# Reshaping a nanobody against FlbT, swap by swap

The nanobody covered a largely helical surface of FlbT, a probable flagellum biosynthesis repressor from Sinorhizobium medicae. Nonpolar side chains filled the middle of this surface, polar and charged ones lined its rim, and short strands formed a patch to one side.

Target sequence: MKSTLRISLKSGERIFVNGAVLRVDRKVAIEFLNDVTFLLENHVLQPEDATTPLRQLYFIAQMILINPEGADQSTSMFRKSIVMLVNCFRNDEVLAELKRIDGLVTQGRAFEALKAIRALYPIEDQILNAQEMTPATVEQIRKEIAPWR

Starting nanobody: QVQLVESGGGVVQPGRSLRLSCAASGFTSGIFSTGWYRQAPGKQRELVASIWIFGGGTNYADSVKGRFTISRDNSKNTMYLQMNSLKPEDTAVYYCATKGLEKLGVNTYWGQGTQVTVSS

A model of the two together, with the target as the first chain:
């Protein structure tokens, strides 16, 4: 282990760590002494906020991690979503990362996939802005990812 | 306090069709998936079909692929299961269910169930 990570949690705040969801009853600091899978409450994407193609992929991948009872359904949804996205994006960096992200999920490394998806958000935002796409084109992409409401 | 009400069950002959409906009321935010489960006598409840609120994502049990179609009406808070080419093996109580995300937890909310019987 090359470094430690310290985080602070407020009273009542939740954290996902290696399959467990913990809640603290007071302000605490936690130091991770080795590499662990964790997800802070503020890194959890709510369904109402999954409004872009990659945020939707993020949401699906997070449900593989935090909802083990539904992991088969979430993984099936993830596979379908990856296929759709590789057919929708033209940016080479995004396409290469989608291939890597798919591999991570296949290897059971959903936490690492979440980090990789988040790292693409700035590129996605640039692609979706009027500089690279019209509002009509953005709406068309949303329809292809969510064909109904 | 979401409330789910199923309808459309009944008794039909093999090879016929039924359409189940699930109406939701009292809905809370955080819902991301809705689906149909079924339970035959003496068996565990199993997923039949599910649909997510985005991405057009549907899942089907292998035993119903090609015969059943899940859909949503975006304007009515209603989900449907179109069941074609029904077989006696499809006989079960069918339950509508929704899944919601509350912070880091997933809650499942169930309807009361509707009986589907496929027999000669």
């Amino acid at each position: 282990m090359k470094s430690t990570l310290r985080i602070s949690l407020k009273s009542g705040e939740r954290i996902f760590v290696n399959g467990a969801v913990l809640r603290v009853d007071r302000k605490v600091a936690i130091e991770f002494l080795n590499d662990v899978t964790f997800l802070l409450e503020n890194h959890v994407l709510q369904p109402e906020d999954a409004t872009t193609p990659l945020r939707q992929l993020y949401f699906i991948a997070q449900m593989i991690l935090i909802n083990p009872e539904g992991a088969d359904q979430s993984t099936s949804m993830f596979r379908k979503s990856i296929v759709m996205l590789v057919n929708c994006f033209r940016n080479d960096e995004v396409l290469a990362e989608l291939k890597r992200i798919d591999g991570l999920v296949t290897q059971g490394r959903a936490f690492e996939a979440l980090k990789a998806i988040r790292a693409l958000y700035p590129i996605e935002d640039q692609i979706l802005n009027a500089q690279e796409m019209t509002p009509a084109t953005v709406e068309q992409i949303r329809k292809e990812i969510a064909p109904w409401r | 306090q979401v409330q789910l009400v199923e309808s459309g069950g009944g008794v039909v002959q093999p090879g016929r069709s039924l359409r189940l409906s699930c109406a939701a009321s009292g809905f809370t935010s955080g819902i991301f998936s809705t689906g149909w489960y079924r339970q035959a006598p003496g068996k565990q409840r199993e997923l039949v079909a599910s649909i997510w609120i985005f991405g057009g994502g549907t899942n089907y049990a292998d035993s119903v692929k090609g015969r059943f179609t899940i859909s949503r009406d975006n304007s009515k808070n209603t989900m449907y299961l179109q069941m074609n080419s029904l077989k006696p093996e499809d006989t079960a109580v069918y339950y509508c269910a929704t899944k919601g995300l509350e912070k880091l937890g997933v809650n499942t909310y169930w309807g009361q169930g509707t009986q589907v019987t496929v027999s000669s």

Residues are numbered sequentially along each chain, not by an antibody scheme. At the start, the binder's F32 in CDR1, W52 and F54 in CDR2, and L101 in CDR3 surrounded target F59, while binder L104 reached the strands. All structures and outcomes here were computed, so measurements could tell a different story. Each round applied swaps to the best design so far, called the reference.

## Round 1

T34->M/L101->F/L104->F was slightly favored by the calculation and became the reference. In CDR3, F101 kept the leucine's contacts with target P47, F59 and M63 and extended to V44, Q46, Q62 and I66. Binder F104 added target L39 and E41, while M34 in CDR1 reached target W148. Larger nonpolar side chains probably covered the surface more fully, though no single swap could take the credit.

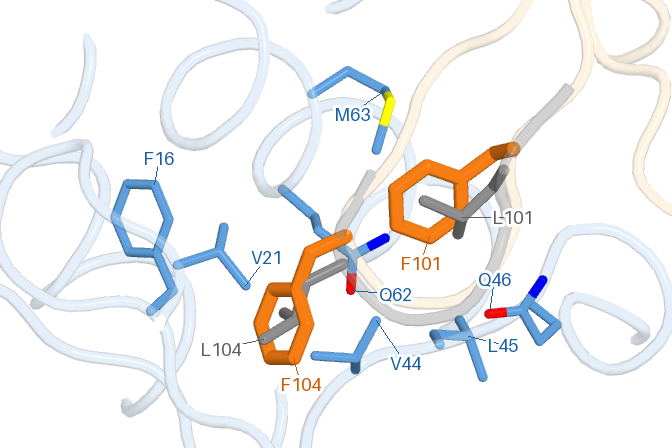
L101->F and L104->F, with old side chains in gray, new ones in orange, and target residues including F16, V44 and M63 in blue. These views use one predicted model apiece and draw its polar contacts as dashes; the text counts only contacts that most of the models share.

## Round 2

M34->W/E102->N left computed binding about level, and the reference stood. The nanobody adopted a different pose, in which W34 lacked the methionine's contact with target W148. Binder position 102 stayed peripheral, grazing target Q73 instead of Q46. The added bulk had found no lasting partner.

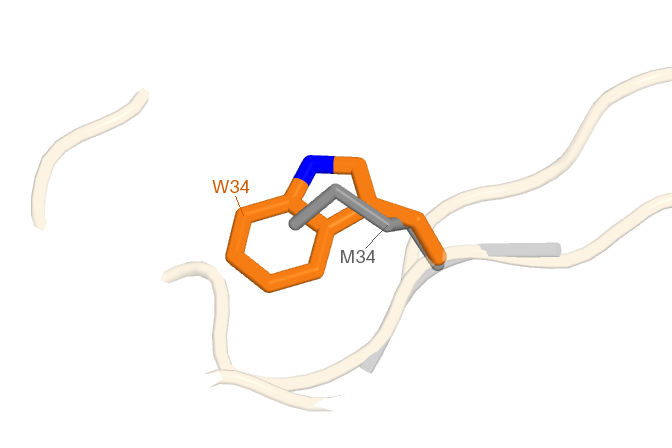
M34->W, with the old binder laid onto the new pose and no target residue near enough to draw.

## Round 3

F32->Y/W52->L/F104->L was far inferior by the score and was dropped. The nanobody could not be placed reliably, leaving its new contacts unknown. The swaps had altered three aromatic contacts at once: binder F32 on target P47, F59 and M63, binder W52 on the helices, and binder F104 on the strands.

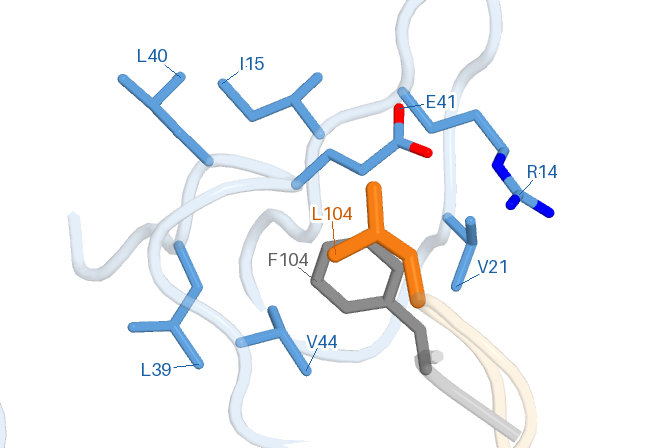
F104->L among target R14, I15, V21 and V44.

## Round 4

With W52->L/K103->G, computed binding went down sharply, and neither swap was kept. No dependable pose emerged. In the reference, binder W52 spanned target F59, I60, M63, S74 and M77, a reach that leucine would struggle to match. Binder K103 had formed a salt bridge with target E41, so either loss could have mattered.

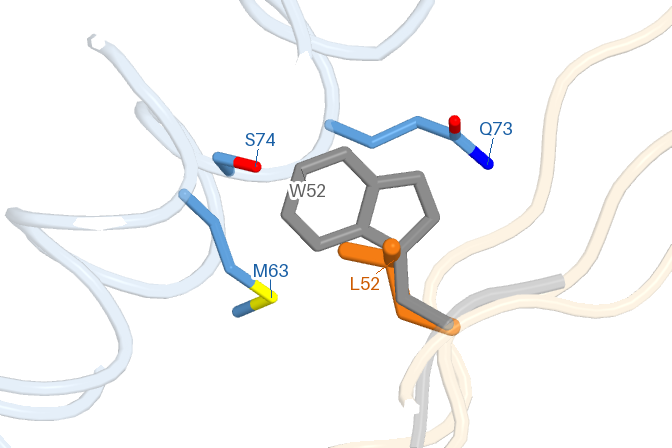
W52->L near target M63, Q73 and S74, with the old binder laid onto the new pose.

## Round 5

The calculation disfavored F32->M/I53->Y/G55->K, so the reference remained. In CDR2, Y53 gained packing against target F59 and A146 through W148, and K55 formed a salt bridge with target E144. However, the pose shifted, binder M32 lacked the old contact with target P47, and binder A24 and M34 left target W148. Attractive new contacts apparently did not repay the rearrangement.

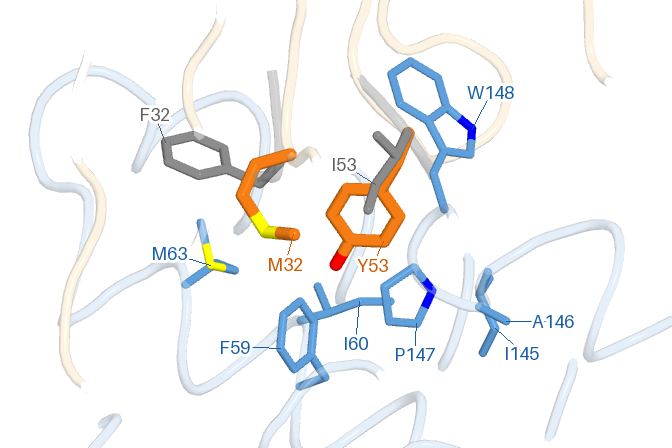
I53->Y and F32->M near target F59, M63 and W148, with the old binder overlaid on the new pose.

## Round 6

K103->G alone raised computed binding and was carried forward. The lysine had paired with target E41, but it also lay against the positively charged target R14. Glycine gave up both contacts and kept the backbone hydrogen bond to target Q46. Relief from repulsion or crowding plausibly outweighed the salt bridge. This result also identified W52->L as the damaging swap in round 4.

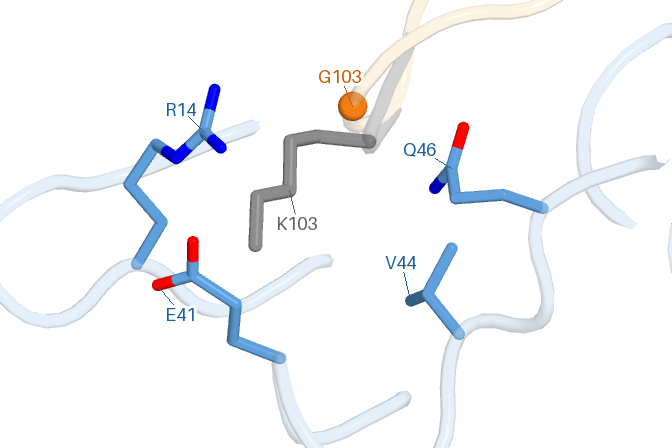
K103->G beside target R14, E41, V44 and Q46.

## Round 7

W52->Y/F54->S was expected to hurt greatly and was discarded. Its pose was too uncertain to interpret. Binder F54 had rested on target A50, Q56, F59, I60 and I145, sharing the central helix with binder W52. Shrinking one ring and replacing the other with a small polar group probably removed much of CDR2's nonpolar packing.

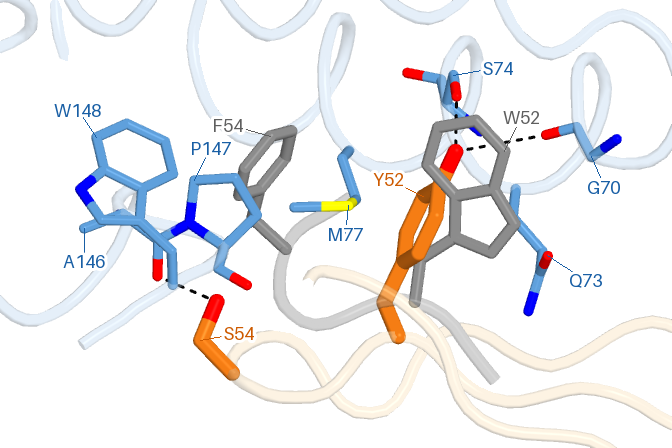
W52->Y and F54->S near target Q73, M77 and W148, with the old binder superimposed on the new pose.

## Round 8

G55->S/G57->Q/G103->Y was strongly disfavored by the calculation and set aside. Binder Q57 hydrogen-bonded to target M77 and S81, and Y103 leaned on target R14, but binder A24 and M34 lost target W148. Glycine permits backbone shapes that other residues resist, so replacing three may have strained the loops despite the added bonds.

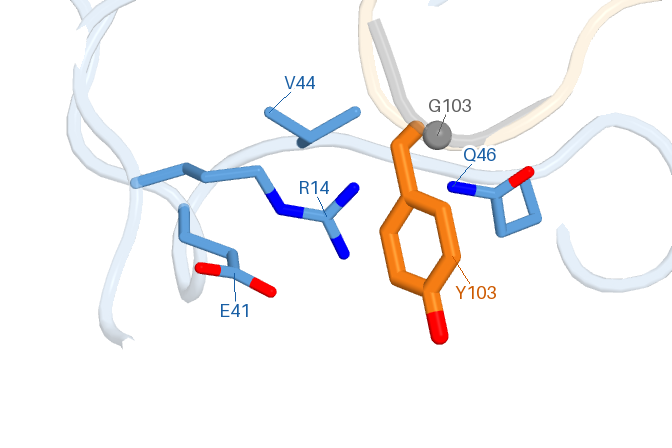
G103->Y next to target R14, E41, V44 and Q46.

## Round 9

I53->T/G55->N proved slightly superior by the score and became the reference. Binder I53 had only brushed target E144 and I145, and T53 made no stable contact. Binder N55 lightly met target Q56, I60, M77 and S81. These marginal contacts did not explain the small gain.

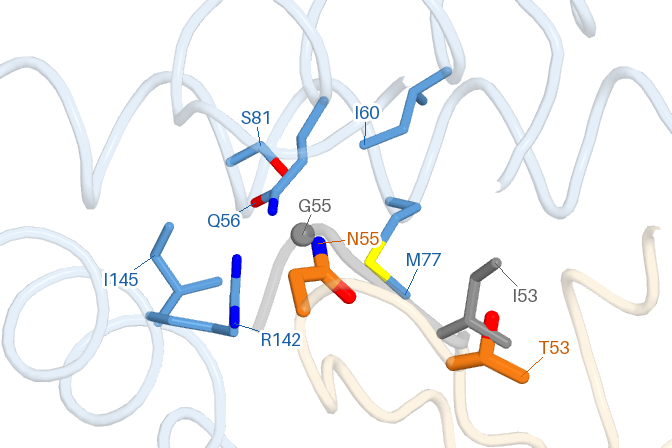
I53->T and G55->N near target Q56, I60 and I145, with the old binder laid onto the new pose.

## Round 10

F104->I lowered computed binding, so phenylalanine stayed. Isoleucine held on to target F16, V21 and V44 and picked up I66, but lost R14, I15 and E41. Because this swap came alone, it showed that being nonpolar was not enough here. The broad ring probably fitted the strand patch better than a short, branched side chain.

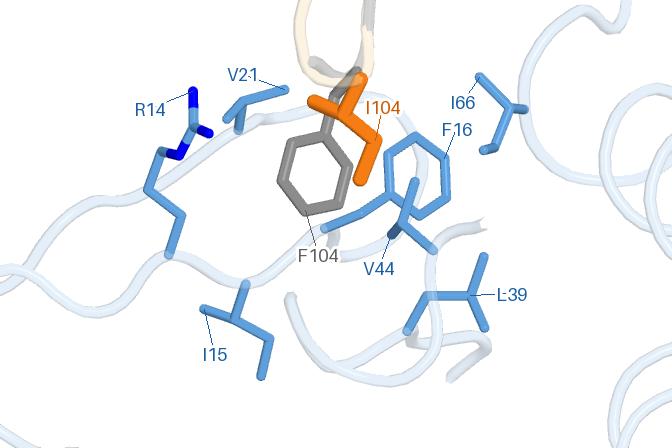
F104->I among target R14, F16, V21, V44 and I66.

## Round 11

I31->T/G103->K/F104->L was inferior by the score and was not retained. Binder T31 only skimmed target P47. The restored lysine regained its salt bridge with target E41 and its place against R14, while L104 exchanged target E41 for I66. The decline agreed with round 6, although the other swaps may have contributed.

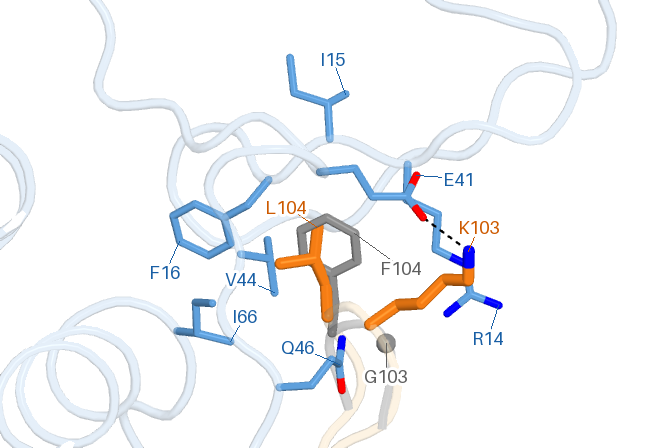
G103->K and F104->L beside target R14, F16, E41 and I66.

## Round 12

Computed binding fell steeply with F32->Y/W52->L, leaving the reference in place. Of the tryptophan's partners, L52 kept only target M77, adding P147, and binder Y32 lost target P47. The pose shifted, and hydrogen bonds from binder T58 and N59 to target K80 and S76 disappeared. The large ring may have helped seat the whole CDR2 loop in this design.

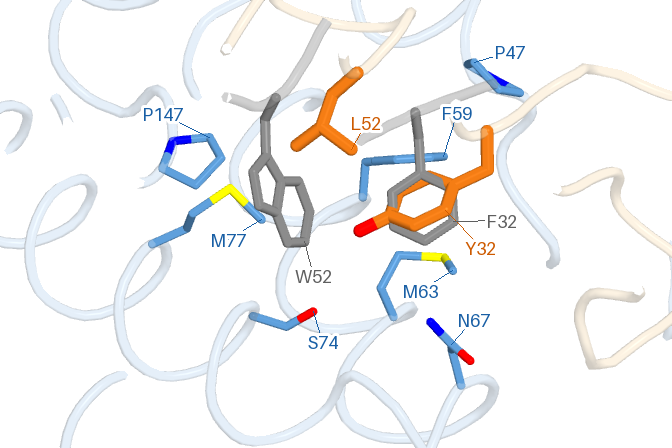
F32->Y and W52->L near target P47, F59, M63 and M77.

## Round 13

W52->L/G103->K/F104->L was expected to hurt severely and went no further. There was no trustworthy pose to inspect. The same two CDR3 swaps had accompanied a milder decline in round 11, which suggested that taking the tryptophan off the target's helices added to the damage.

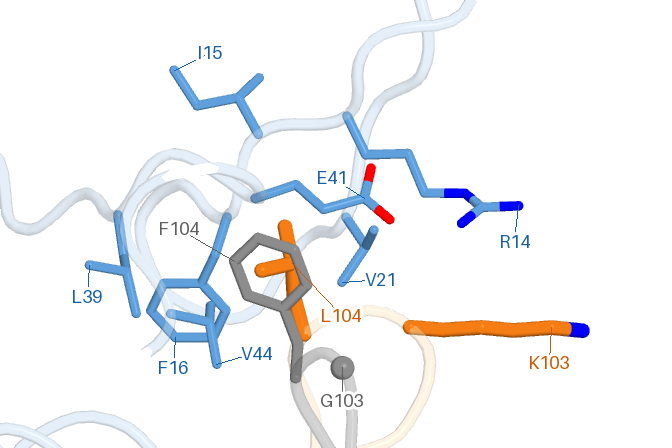
G103->K and F104->L with target R14, I15, V21 and E41.

## Round 14

F54->A/L101 packing changes, made as F54->A/F101->L, were disfavored.

Both rings were therefore retained in the reference. Binder A54 still met target Q56 and I60 but no longer reached A50 or F59. Binder L101 withdrew from target V44, Q46, Q62 and I66, and binder G103 lost its backbone hydrogen bond to target Q46. Thinner packing at either site could have caused the drop in computed binding.

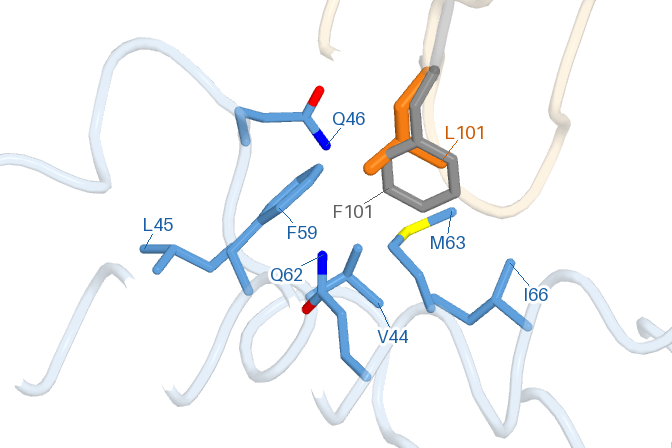
F101->L among target V44, Q46, F59, M63 and I66.

## Round 15

G57->I/G105->E was expected to help slightly, and both swaps entered the reference. Where glycine had hardly reached the target, I57 in CDR2 lay against target M77, K80, S81 and M84 along one helix face. Methionines and the carbon stem of lysine make suitable neighbors for isoleucine. Binder E105 had no persistent contact, but the two effects were not separated.

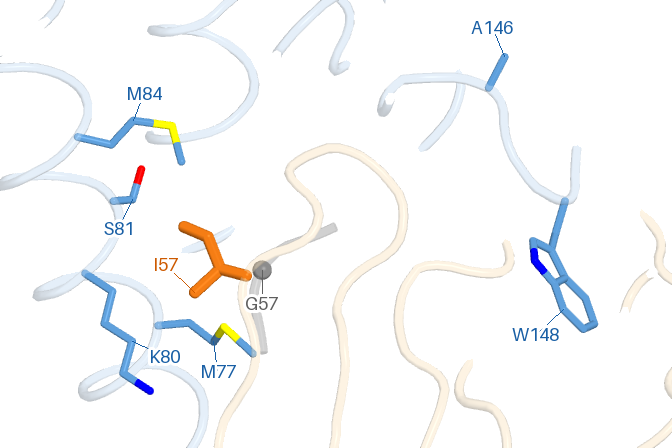
G57->I beside target M77, K80, S81 and M84.

## Round 16

F32->Y/T53->V made little difference to the score and was not adopted. Binder Y32 kept target P47 and F59 but lost M63, while V53 gained target E144. Small gains and losses may have balanced. Tyrosine thus appeared tolerable at binder position 32, at least in this setting.

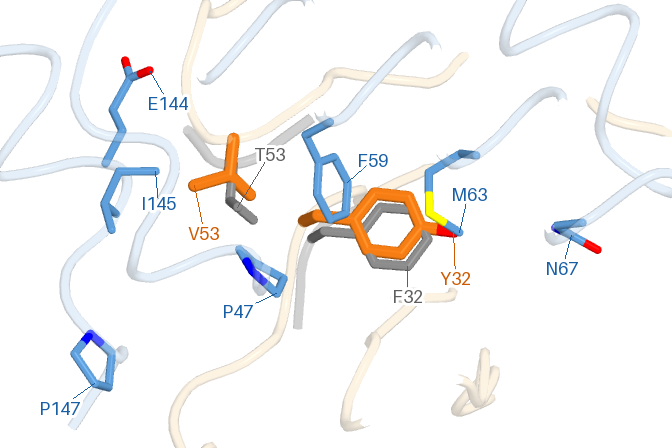
F32->Y and T53->V near target P47, F59, M63 and E144.

## Round 17

Computed binding went down with F54->M/F104->L, and the reference held. Binder M54 preserved most of the ring's contacts but lost target I60. Binder L104 retained only target V21 and V44. New contacts from binder T28 to the target's C-terminal tail apparently did not compensate for two missing rings.

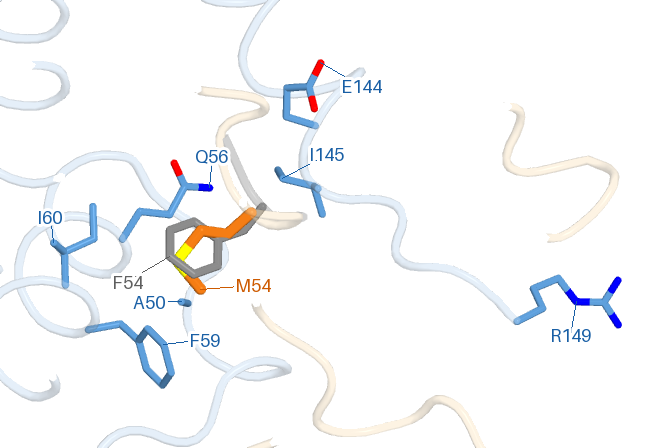
F54->M beside target A50, Q56, F59 and I60.

## Round 18

N59->I/F104->R was heavily disfavored by the calculation and was rejected. The nanobody's placement was unresolved. Isoleucine could not supply the side-chain hydrogen bonds that binder N59 had made to target S76 and K80. In the old pose, arginine would have brought a positive charge into a mostly nonpolar patch beside target R14. Either was a plausible cause.

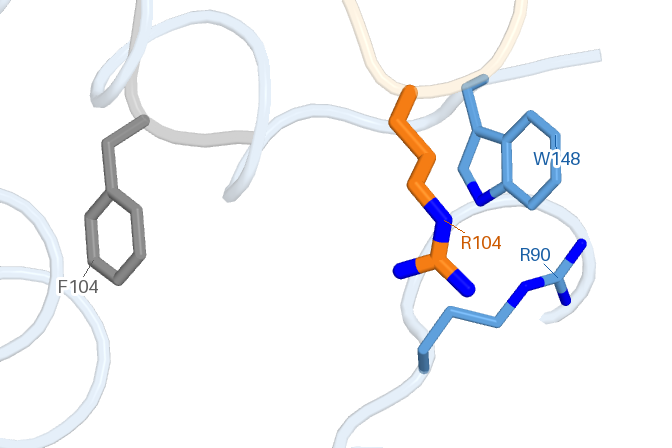
F104->R with target R90 and W148, the old binder overlaid on the new pose.

## Round 19

S29->F/W52->L/E102->R came out about even by the score, so the reference was unchanged. Binder L52 contacted only target I60 and M77, while binder F29 and R102 stayed at the margins. New hydrogen bonds from binder G30, G56 and N74 to target E48, E144 and A146, respectively, may have offset the lost packing. Designs lacking the tryptophan were therefore not always penalized.

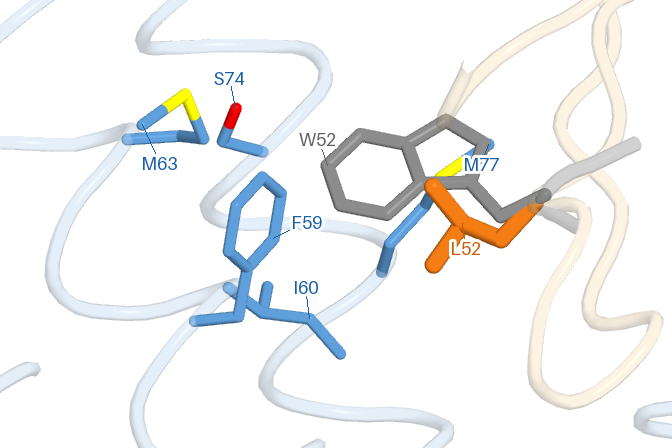
W52->L among target F59, I60, M63, S74 and M77.

## The final design and what FlbT wants

The best design was the reference from round 15, far superior to the start by the score and with a confidently predicted interface. It carried T34->M/I53->T/G55->N/G57->I/L101->F/K103->G/L104->F/G105->E.

Final nanobody: QVQLVESGGGVVQPGRSLRLSCAASGFTSGIFSMGWYRQAPGKQRELVASIWTFNGITNYADSVKGRFTISRDNSKNTMYLQMNSLKPEDTAVYYCATKGFEGFEVNTYWGQGTQVTVSS

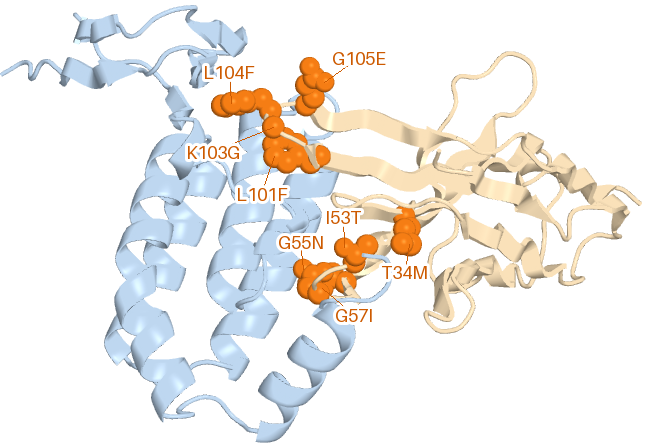
The final complex, with the target in pale blue, the binder in pale orange, and side chains that differ from the start as orange spheres.

The predictions favored a broad aromatic face. Binder F32, W52, F54 and F101 carried the interface around target F59, I60 and M63, and binder F104 covered the strand patch around target F16 and V21. The ring's advantage at position 104 was isolated against isoleucine, whereas support for F54 and F101 came from combined swaps. Tryptophan was the safer choice at 52, since leucine was tolerated in only one combination.

Around this core, the calculation preferred glycine to lysine at binder position 103, beside target R14. The favored design also had nonpolar M34 on target W148, nonpolar I57 near target M77 and M84, and hydrogen bonds from binder T58 and N59 to that same helix.

The predictions argued against shrinking the central rings and, less directly, against placing positive charge near target R14 or replacing several loop glycines together. Extra hydrogen bonds and salt bridges at the rim were no guarantee of better computed binding, especially when established packing was lost.